# Mutating a minibinder against Pre-mRNA-processing factor 6

The target is Pre-mRNA-processing factor 6.

Target sequence: MTLMAKAMQECPSSGILWAEAIFMEARPQRKTKCVDALKRCEHDPHVLLAASMLFWSERKISKARSWFHRTVKIDPDIGDAWAYFYKFEQIHGSEEQQQEVFKHCVNAEPHHGEKWATVSKNIENWRLKTGEILPLCAKSLEIPT

Starting binder: SFFFFLGSIRDIDEVIELRNTLLYYLAANADGDDDHHHHRRRRRRGGASPEERERLMRRVRQLMDLLDDIMDDLLDELPEQQ

Co-folded model of the target and the binder:
């Protein structure tokens, strides 16, 4: 029994664990795991973000965009979701789509997210505003494969 | 036909089951060059020619793509169905 499987037995309602489990699966099994996660945690923003990333990894740009919108609408406080969405639109979207994500993220002023916190809570960045954090965070992210 | 059946599916669990069946079939046929493991135990896939096997595998992949599209559309409805 893997460490992840054991952790999910202990915390079966954790959206974060379900979200992480999706990308630990072999590529053909990821979508099935994503359906399981959504059935268990259907409004969890971390699961919604993982679904967005899954569609992105499959090059389904219109679906990924729709799910990114759902993710940030459900919980606008997750900086990682904004950072991935911003990077997504930098690569695949129009300048208007990119600027719209930027504007809404600045308005939301997110406080959470592992990648977001790495940038925003770094003592060297203590003066940075949301609009300065977002591009730095997005730059450090990797495109899902 | 099988395509008419697929067009009628509206249950994501049924789509998942069919998709898993096709994934199993694809995995079993990935050992088409299984002769390098022959001196242990050999599984035969039938007498289909290499061309027939390739056509079948393309057909299975097309069905996987169709099921994936159906699954994606049903996923869009899942958060709204609670």
């Amino acid at each position: 029994m893997t460490l992840m499987a054991k952790a999910m037995q202990e915390c079966p309602s954790s959206g974060i664990l379900w979200a992480e489990a999706i990308f630990m699966e072999a590529r053909p099994q990821r979508k099935t795991k994503c359906v399981d996660a959504l059935k268990r945690c259907e409004h969890d923003p971390h699961v919604l973000l993982a679904a967005s990333m899954l569609f992105w990894s499959e090059r389904k740009i219109s679906k990924a965009r729709s799910w990114f919108h759902r993710t940030v609408k459900i919980d606008p406080d997750i900086g990682d979701a904004w950072a991935y969405f911003y990077k997504f639109e930098q690569i695949h979207g129009s300048e208007e789509q990119q600027q719209e994500v930027f504007k809404h993220c600045v308005n939301a002023e997110p406080h959470h997210g592992e990648k977001w916190a790495t940038v925003s809570k770094n003592i060297e960045n203590w003066r940075l505003k949301t609009g300065e954090i977002l591009p730095l965070c997005a730059k450090s992210l990797e495109i899902p494969t | 036909s099988f395509f008419f059946f697929l067009g009628s599916i509206r249950d994501i669990d049924e789509v998942i089951e069919l998709r898993n069946t096709l994934l199993y079939y694809l995995a079993a046929n990935a050992d088409g060059d299984d002769d390098h493991h022959h001196h242990r135990r050999r599984r035969r896939r039938g007498g289909a020619s290499p061309e027939e096997r390739e056509r079948l595998m393309r057909r299975v992949r097309q069905l996987m793509d169709l099921l994936d599209d159906i699954m994606d559309d049903l996923l869009d409805e899942l958060p709204e169905q609670q």

All structures and binding outcomes described here come from computational prediction rather than measurement.

## Leucine 74 to tryptophan, leucine 78 to tyrosine

This mutant is predicted to bind more weakly than the starting binder, which remains the template. In the binder's third helix, Leu74 has no steady contact, while Leu78 rests against target Leu38. With both enlarged, the mutant finds no reliable placement, and either ring could be responsible.

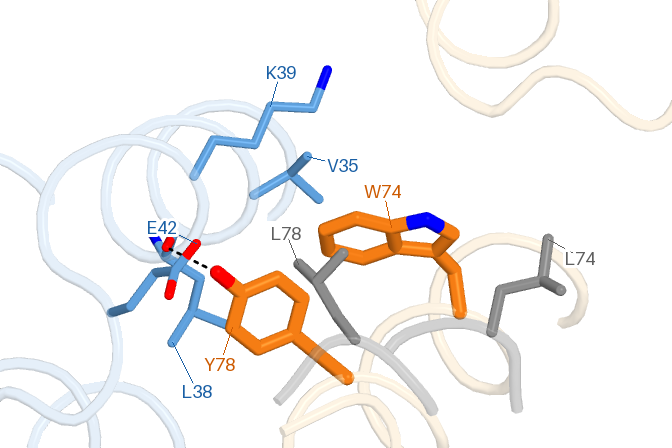
Binder Trp74 and Tyr78 with target Val35, Leu38, Lys39 and Glu42; old side chains are gray, new ones orange and target residues blue. Throughout, dashed lines are the polar contacts of just the one model drawn; the discussion ignores those that don't recur across predictions.

## Aspartate 13 to glutamate, aspartate 68 to glutamate

Predicted binding weakens. Binder Asp13, in the second helix, forms a salt bridge with target Lys39, while Asp68, in the third, grazes target Lys31 and Lys60. Both charges survive, yet the docking becomes uncertain, so side-chain length may matter at one site or both.

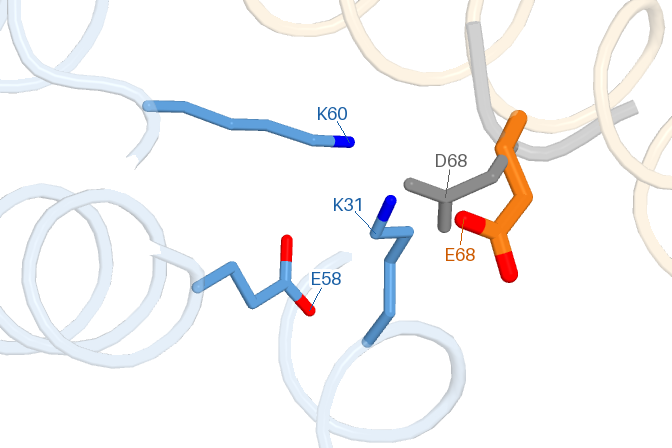
Aspartate 68 to glutamate, with target Lys31, Glu58 and Lys60.

## Aspartate 76 to glutamine, leucine 78 to phenylalanine

The pair is predicted to bind more weakly, with no dependable pose. Binder Asp76 forms salt bridges with target Lys63 and Arg70 and hydrogen-bonds to Trp67. Neutral glutamine cannot keep those bridges, though phenylalanine might also crowd target Leu38.

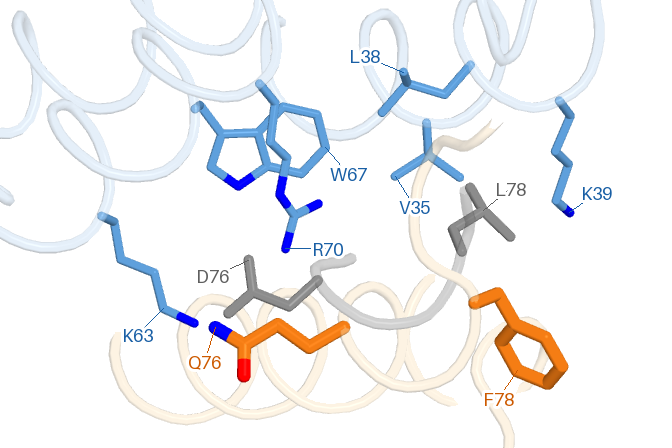
Binder Gln76 and Phe78, overlaid on the template's pose, with target Val35, Leu38, Lys39, Lys63, Trp67 and Arg70.

## Aspartate 68 to lysine

Weaker binding is predicted for this single mutation. Although binder Asp68 only brushes target Lys31 and Lys60, reversing its charge leaves the complex poorly defined, plausibly through repulsion from those lysines.

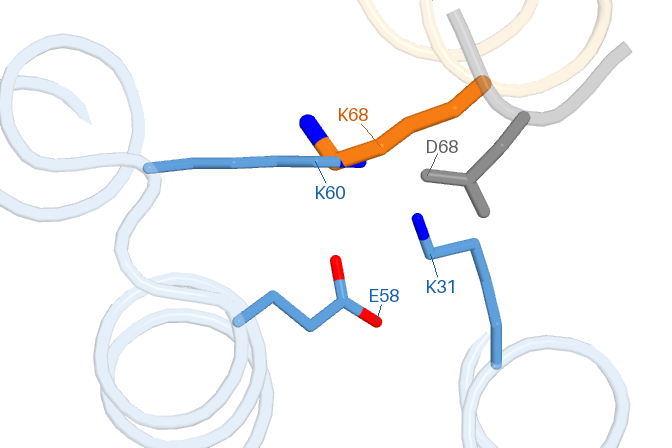
Binder Lys68, overlaid on the template's pose, with target Lys31, Glu58 and Lys60.

## Arginine 43 to proline, aspartate 68 to alanine

This mutant is expected to bind more weakly and docks unconvincingly. Binder Arg43 lies in a loop without lasting target contact. Alanine removes a negative charge near the target's lysines, but proline could also alter the loop.

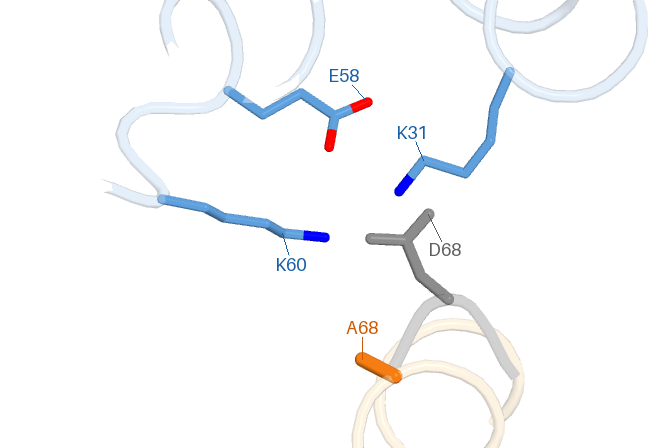
Binder Ala68, overlaid on the template's pose, with target Lys31, Glu58 and Lys60.

## Proline 79 to leucine

The mutant is predicted to bind more tightly and becomes the template. Binder Pro79, late in the third helix, lies against target Trp67. Leucine keeps that contact, leans on target Arg70 and adds a backbone hydrogen bond to it. Binder Leu75 now reaches Trp67 too, and Gln82 hydrogen-bonds to target Leu38 and His43, although Asp76 lets go of Arg70. Leucine probably helps by offering more nonpolar surface and suiting a helix better than proline.

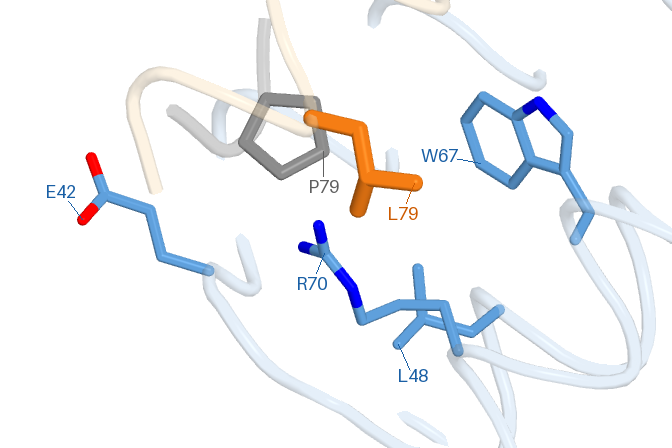
Proline 79 to leucine, with target Glu42, Leu48, Trp67 and Arg70.

## Aspartate 72 to isoleucine

Here the prediction is weaker binding, without a settled pose. Binder Asp72 forms salt bridges with target Lys31 and Lys60 and touches Phe55. Isoleucine removes the like charge beside target Glu58, but losing the bridges apparently matters more.

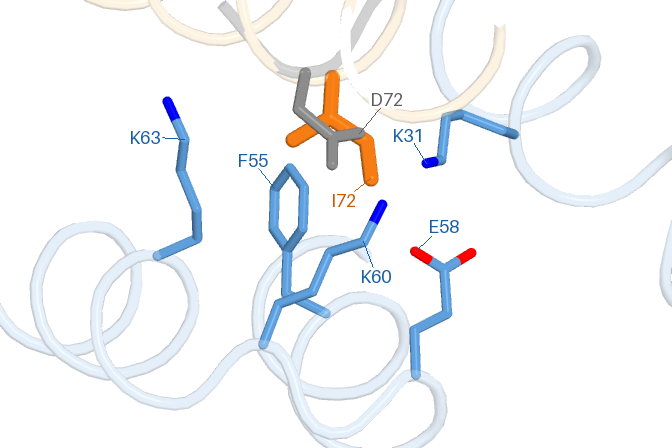
Binder Ile72, overlaid on the template's pose, with target Lys31, Phe55, Glu58, Lys60 and Lys63.

## Aspartate 72 to phenylalanine, leucine 75 to tyrosine

These mutations are predicted to weaken binding, and no clear arrangement emerges. Phenylalanine again sacrifices the salt bridges of binder Asp72. Tyrosine may also be too bulky where binder Leu75 fits against target Lys31, Val35 and Trp67.

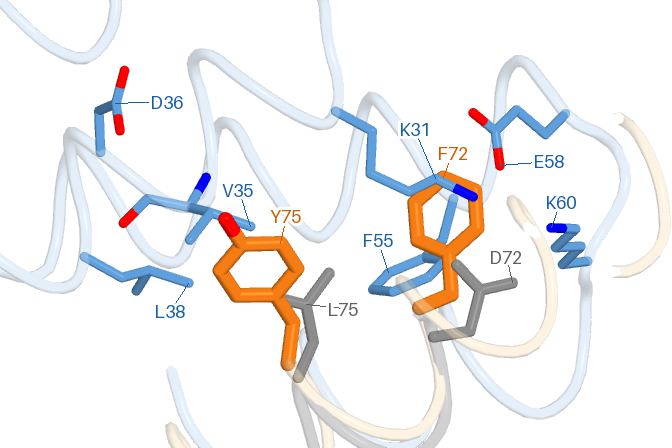
Binder Phe72 and Tyr75, overlaid on the template's pose, with target Lys31, Val35, Asp36, Leu38, Phe55, Glu58 and Lys60.

## Leucine 75 to methionine, glutamate 80 to alanine

This combination is predicted to bind much more tightly, and both mutations enter the template. Binder Met75 keeps leucine's contacts and extends to target Phe55, while Leu79 picks up target Leu48. Alanine gives up the salt bridge between binder Glu80 and target Arg70. A long, flexible methionine filling a hydrophobic patch is an attractive explanation, but neither mutation is tested alone.

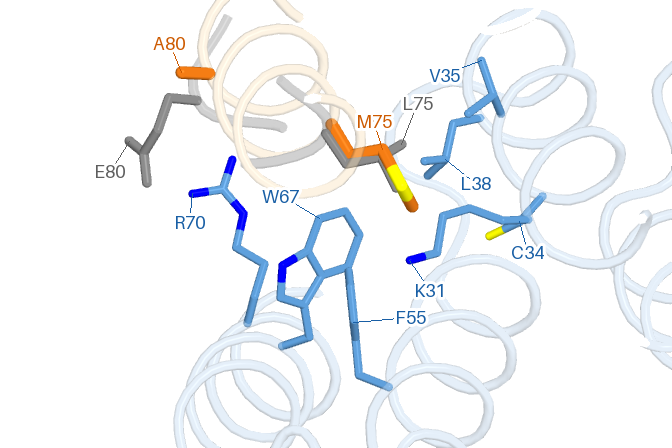
Binder Met75 and Ala80, with target Lys31, Cys34, Val35, Leu38, Phe55, Trp67 and Arg70.

## Leucine 23 to tyrosine, leucine 74 to tryptophan

Tighter binding is predicted, making this the new template. In the second helix, binder Tyr23 covers target Gln29 as well as Pro28, which leucine already touched. Binder Trp74 turns an idle position into a contact with target Val35, Leu38 and Lys39. Binder Arg19 and Asn20 gain hydrogen bonds to Gln29, while Asp68 loses the salt bridges it had by now formed with target Lys31 and Lys60.

Both rings broaden the interface, so either could help. Trp74's fit here suggests that Tyr78 caused the first mutant's trouble, though the template has since changed.

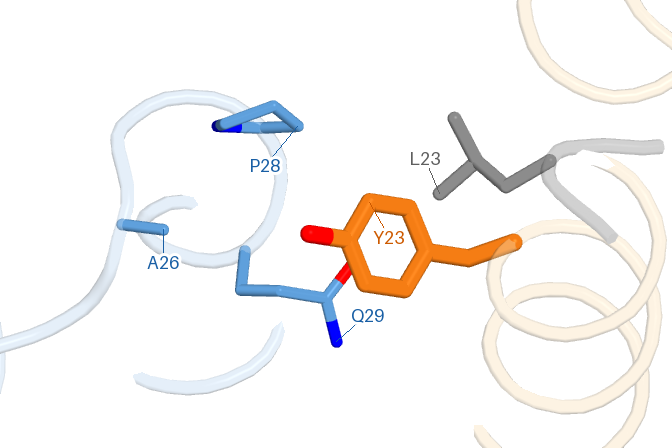
Leucine 23 to tyrosine, with target Ala26, Pro28 and Gln29.

## Methionine 75 to tryptophan, leucine 78 to valine

Predicted binding is far weaker, with no trustworthy pose. Binder Met75 nestles among target Val35, Leu38, Phe55 and Trp67, where a rigid indole may not fit. Valine may also fall short of target Leu38 and Glu42, which binder Leu78 reaches.

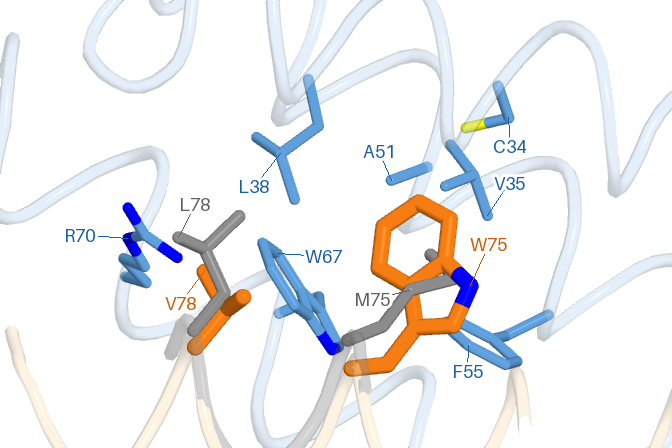
Binder Trp75 and Val78, with target Cys34, Val35, Leu38, Ala51, Phe55, Trp67 and Arg70.

## Arginine 19 to histidine, methionine 71 to serine

The mutant is predicted to bind about as tightly as the template, which is retained. Binder His19 loses arginine's hydrogen bond to the target Pro28 backbone but bonds to Gln29 and Thr32. Binder Ser71 keeps target Lys31, dropping methionine's contacts with Thr32 and Val35. Binder Asp68 and Met75 now touch Lys31, perhaps compensating.

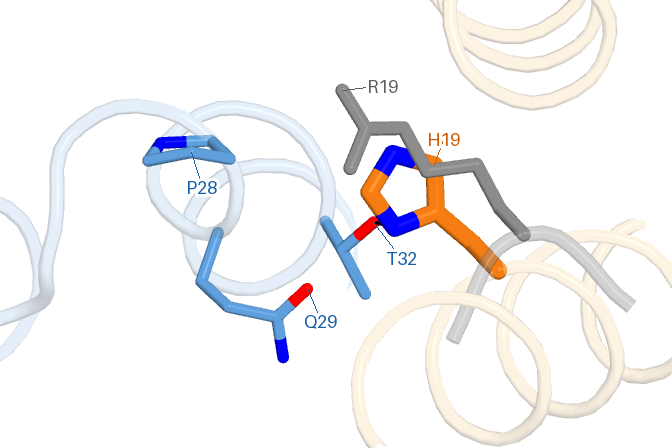
Arginine 19 to histidine, with target Pro28, Gln29 and Thr32.

## Isoleucine 16 to phenylalanine, methionine 75 to isoleucine

Much weaker binding is expected, and the binder's position becomes uncertain. Binder Ile16 and Met75 both meet target Val35. Phenylalanine may overfill one site, or the shorter, branched isoleucine may underfill the other.

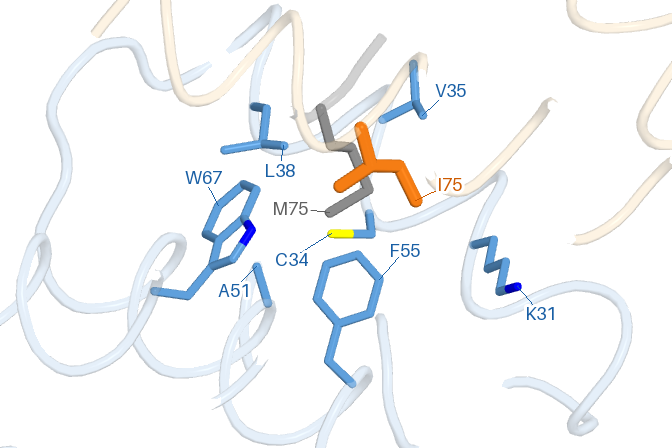
Methionine 75 to isoleucine, with target Lys31, Cys34, Val35, Leu38, Ala51, Phe55 and Trp67.

## Arginine 19 to leucine, leucine 79 to glutamate

Together these are predicted to bind far more weakly. Binder Leu19 cannot supply arginine's hydrogen bonds and loses steady contact. Binder Glu79 keeps target Trp67 and reaches His43 and Leu48, but abandons Ser66 and Arg70. The binder shifts, separating its Asp13 from target Lys39 and its Ile16 from target Val35. Lost hydrogen bonds and a charge against nonpolar surface could each contribute.

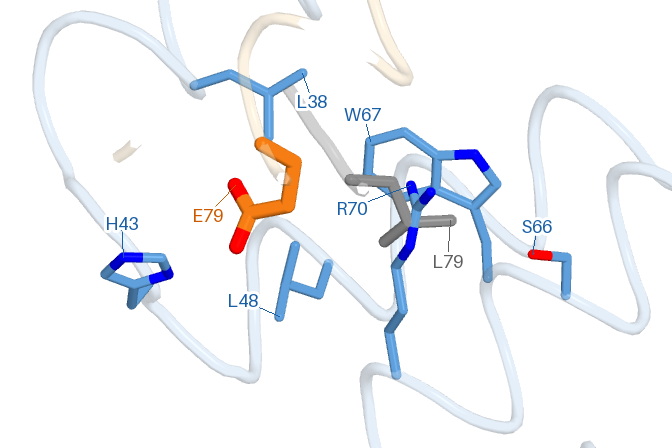
Leucine 79 to glutamate, with target Leu38, His43, Leu48, Ser66, Trp67 and Arg70.

## Arginine 19 to histidine

Alone, this mutation is predicted to bind much more weakly. Binder His19 merely touches target Thr32, without arginine's hydrogen bonds to Pro28 and Gln29. The binder moves, and its Asn20 also releases Gln29. Histidine held those polar contacts better alongside Ser71, so its effect seems to depend on its surroundings; the contacts do not show why.

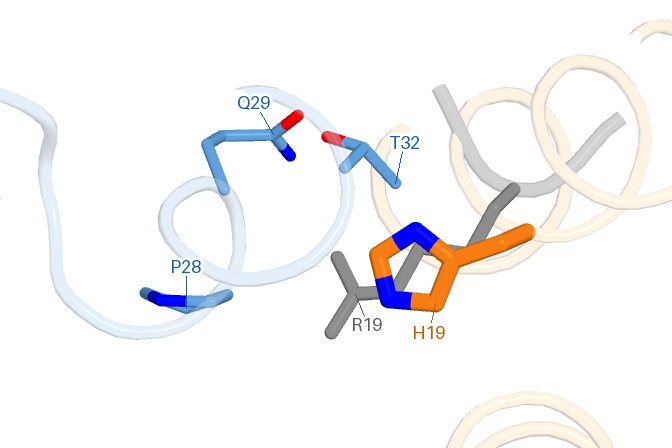
Arginine 19 to histidine, with target Pro28, Gln29 and Thr32.

## Aspartate 68 to histidine, methionine 75 to asparagine

The prediction is much weaker binding, with no well-defined complex. Binder Asp68 only skims target Lys31, whereas Met75 fills the hydrophobic patch. A short, polar asparagine there is the likelier cause, though position 68 has proved sensitive before.

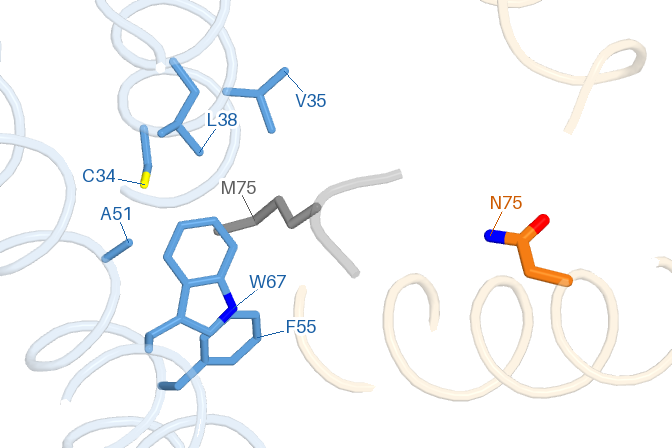
Binder Asn75, overlaid on the template's pose, with target Cys34, Val35, Leu38, Ala51, Phe55 and Trp67.

## The final design and what the target wants

The best design carries Tyr23, Trp74, Met75, Leu79 and Ala80. It is predicted to bind much more tightly than the starting binder, with a confidently modelled interface.

Final binder: SFFFFLGSIRDIDEVIELRNTLYYYLAANADGDDDHHHHRRRRRRGGASPEERERLMRRVRQLMDLLDDIMDDWMDELLAQQ

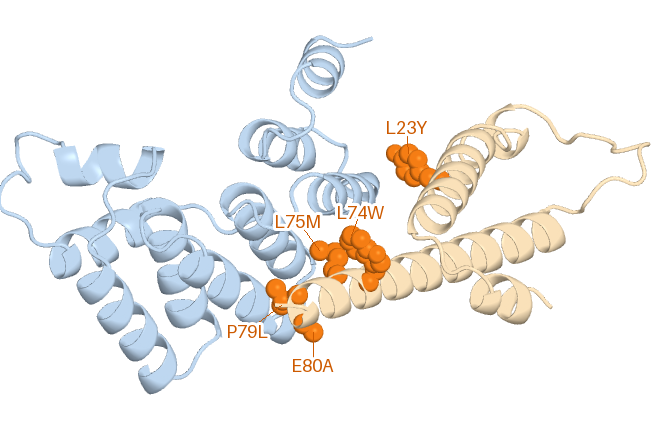
The final complex, with the target pale blue, the binder pale orange and mutated side chains as orange spheres.

The predictions favor a hydrophobic center from the binder's third helix: flexible Met75 against target Val35, Leu38, Phe55 and Trp67, flanked by Trp74, Leu78 and Leu79. The second helix adds Ile12 and Ile16 against target Val35, while Tyr23 and the hydrogen-bonding Arg19 and Asn20 hold target Pro28 and Gln29.

Around this center, they favor aspartates facing the target's lysines: binder Asp13 with Lys39, Asp72 with Lys31 and Lys60, and Asp76 with Lys63.

The clearest things to avoid in the binder are lysine at 68, isoleucine at 72 and histidine at 19 on its own. Replacing Leu78, placing aromatic, branched or polar residues in place of Met75, or charging position 79 also looks unfavorable, though that evidence comes only from paired mutations.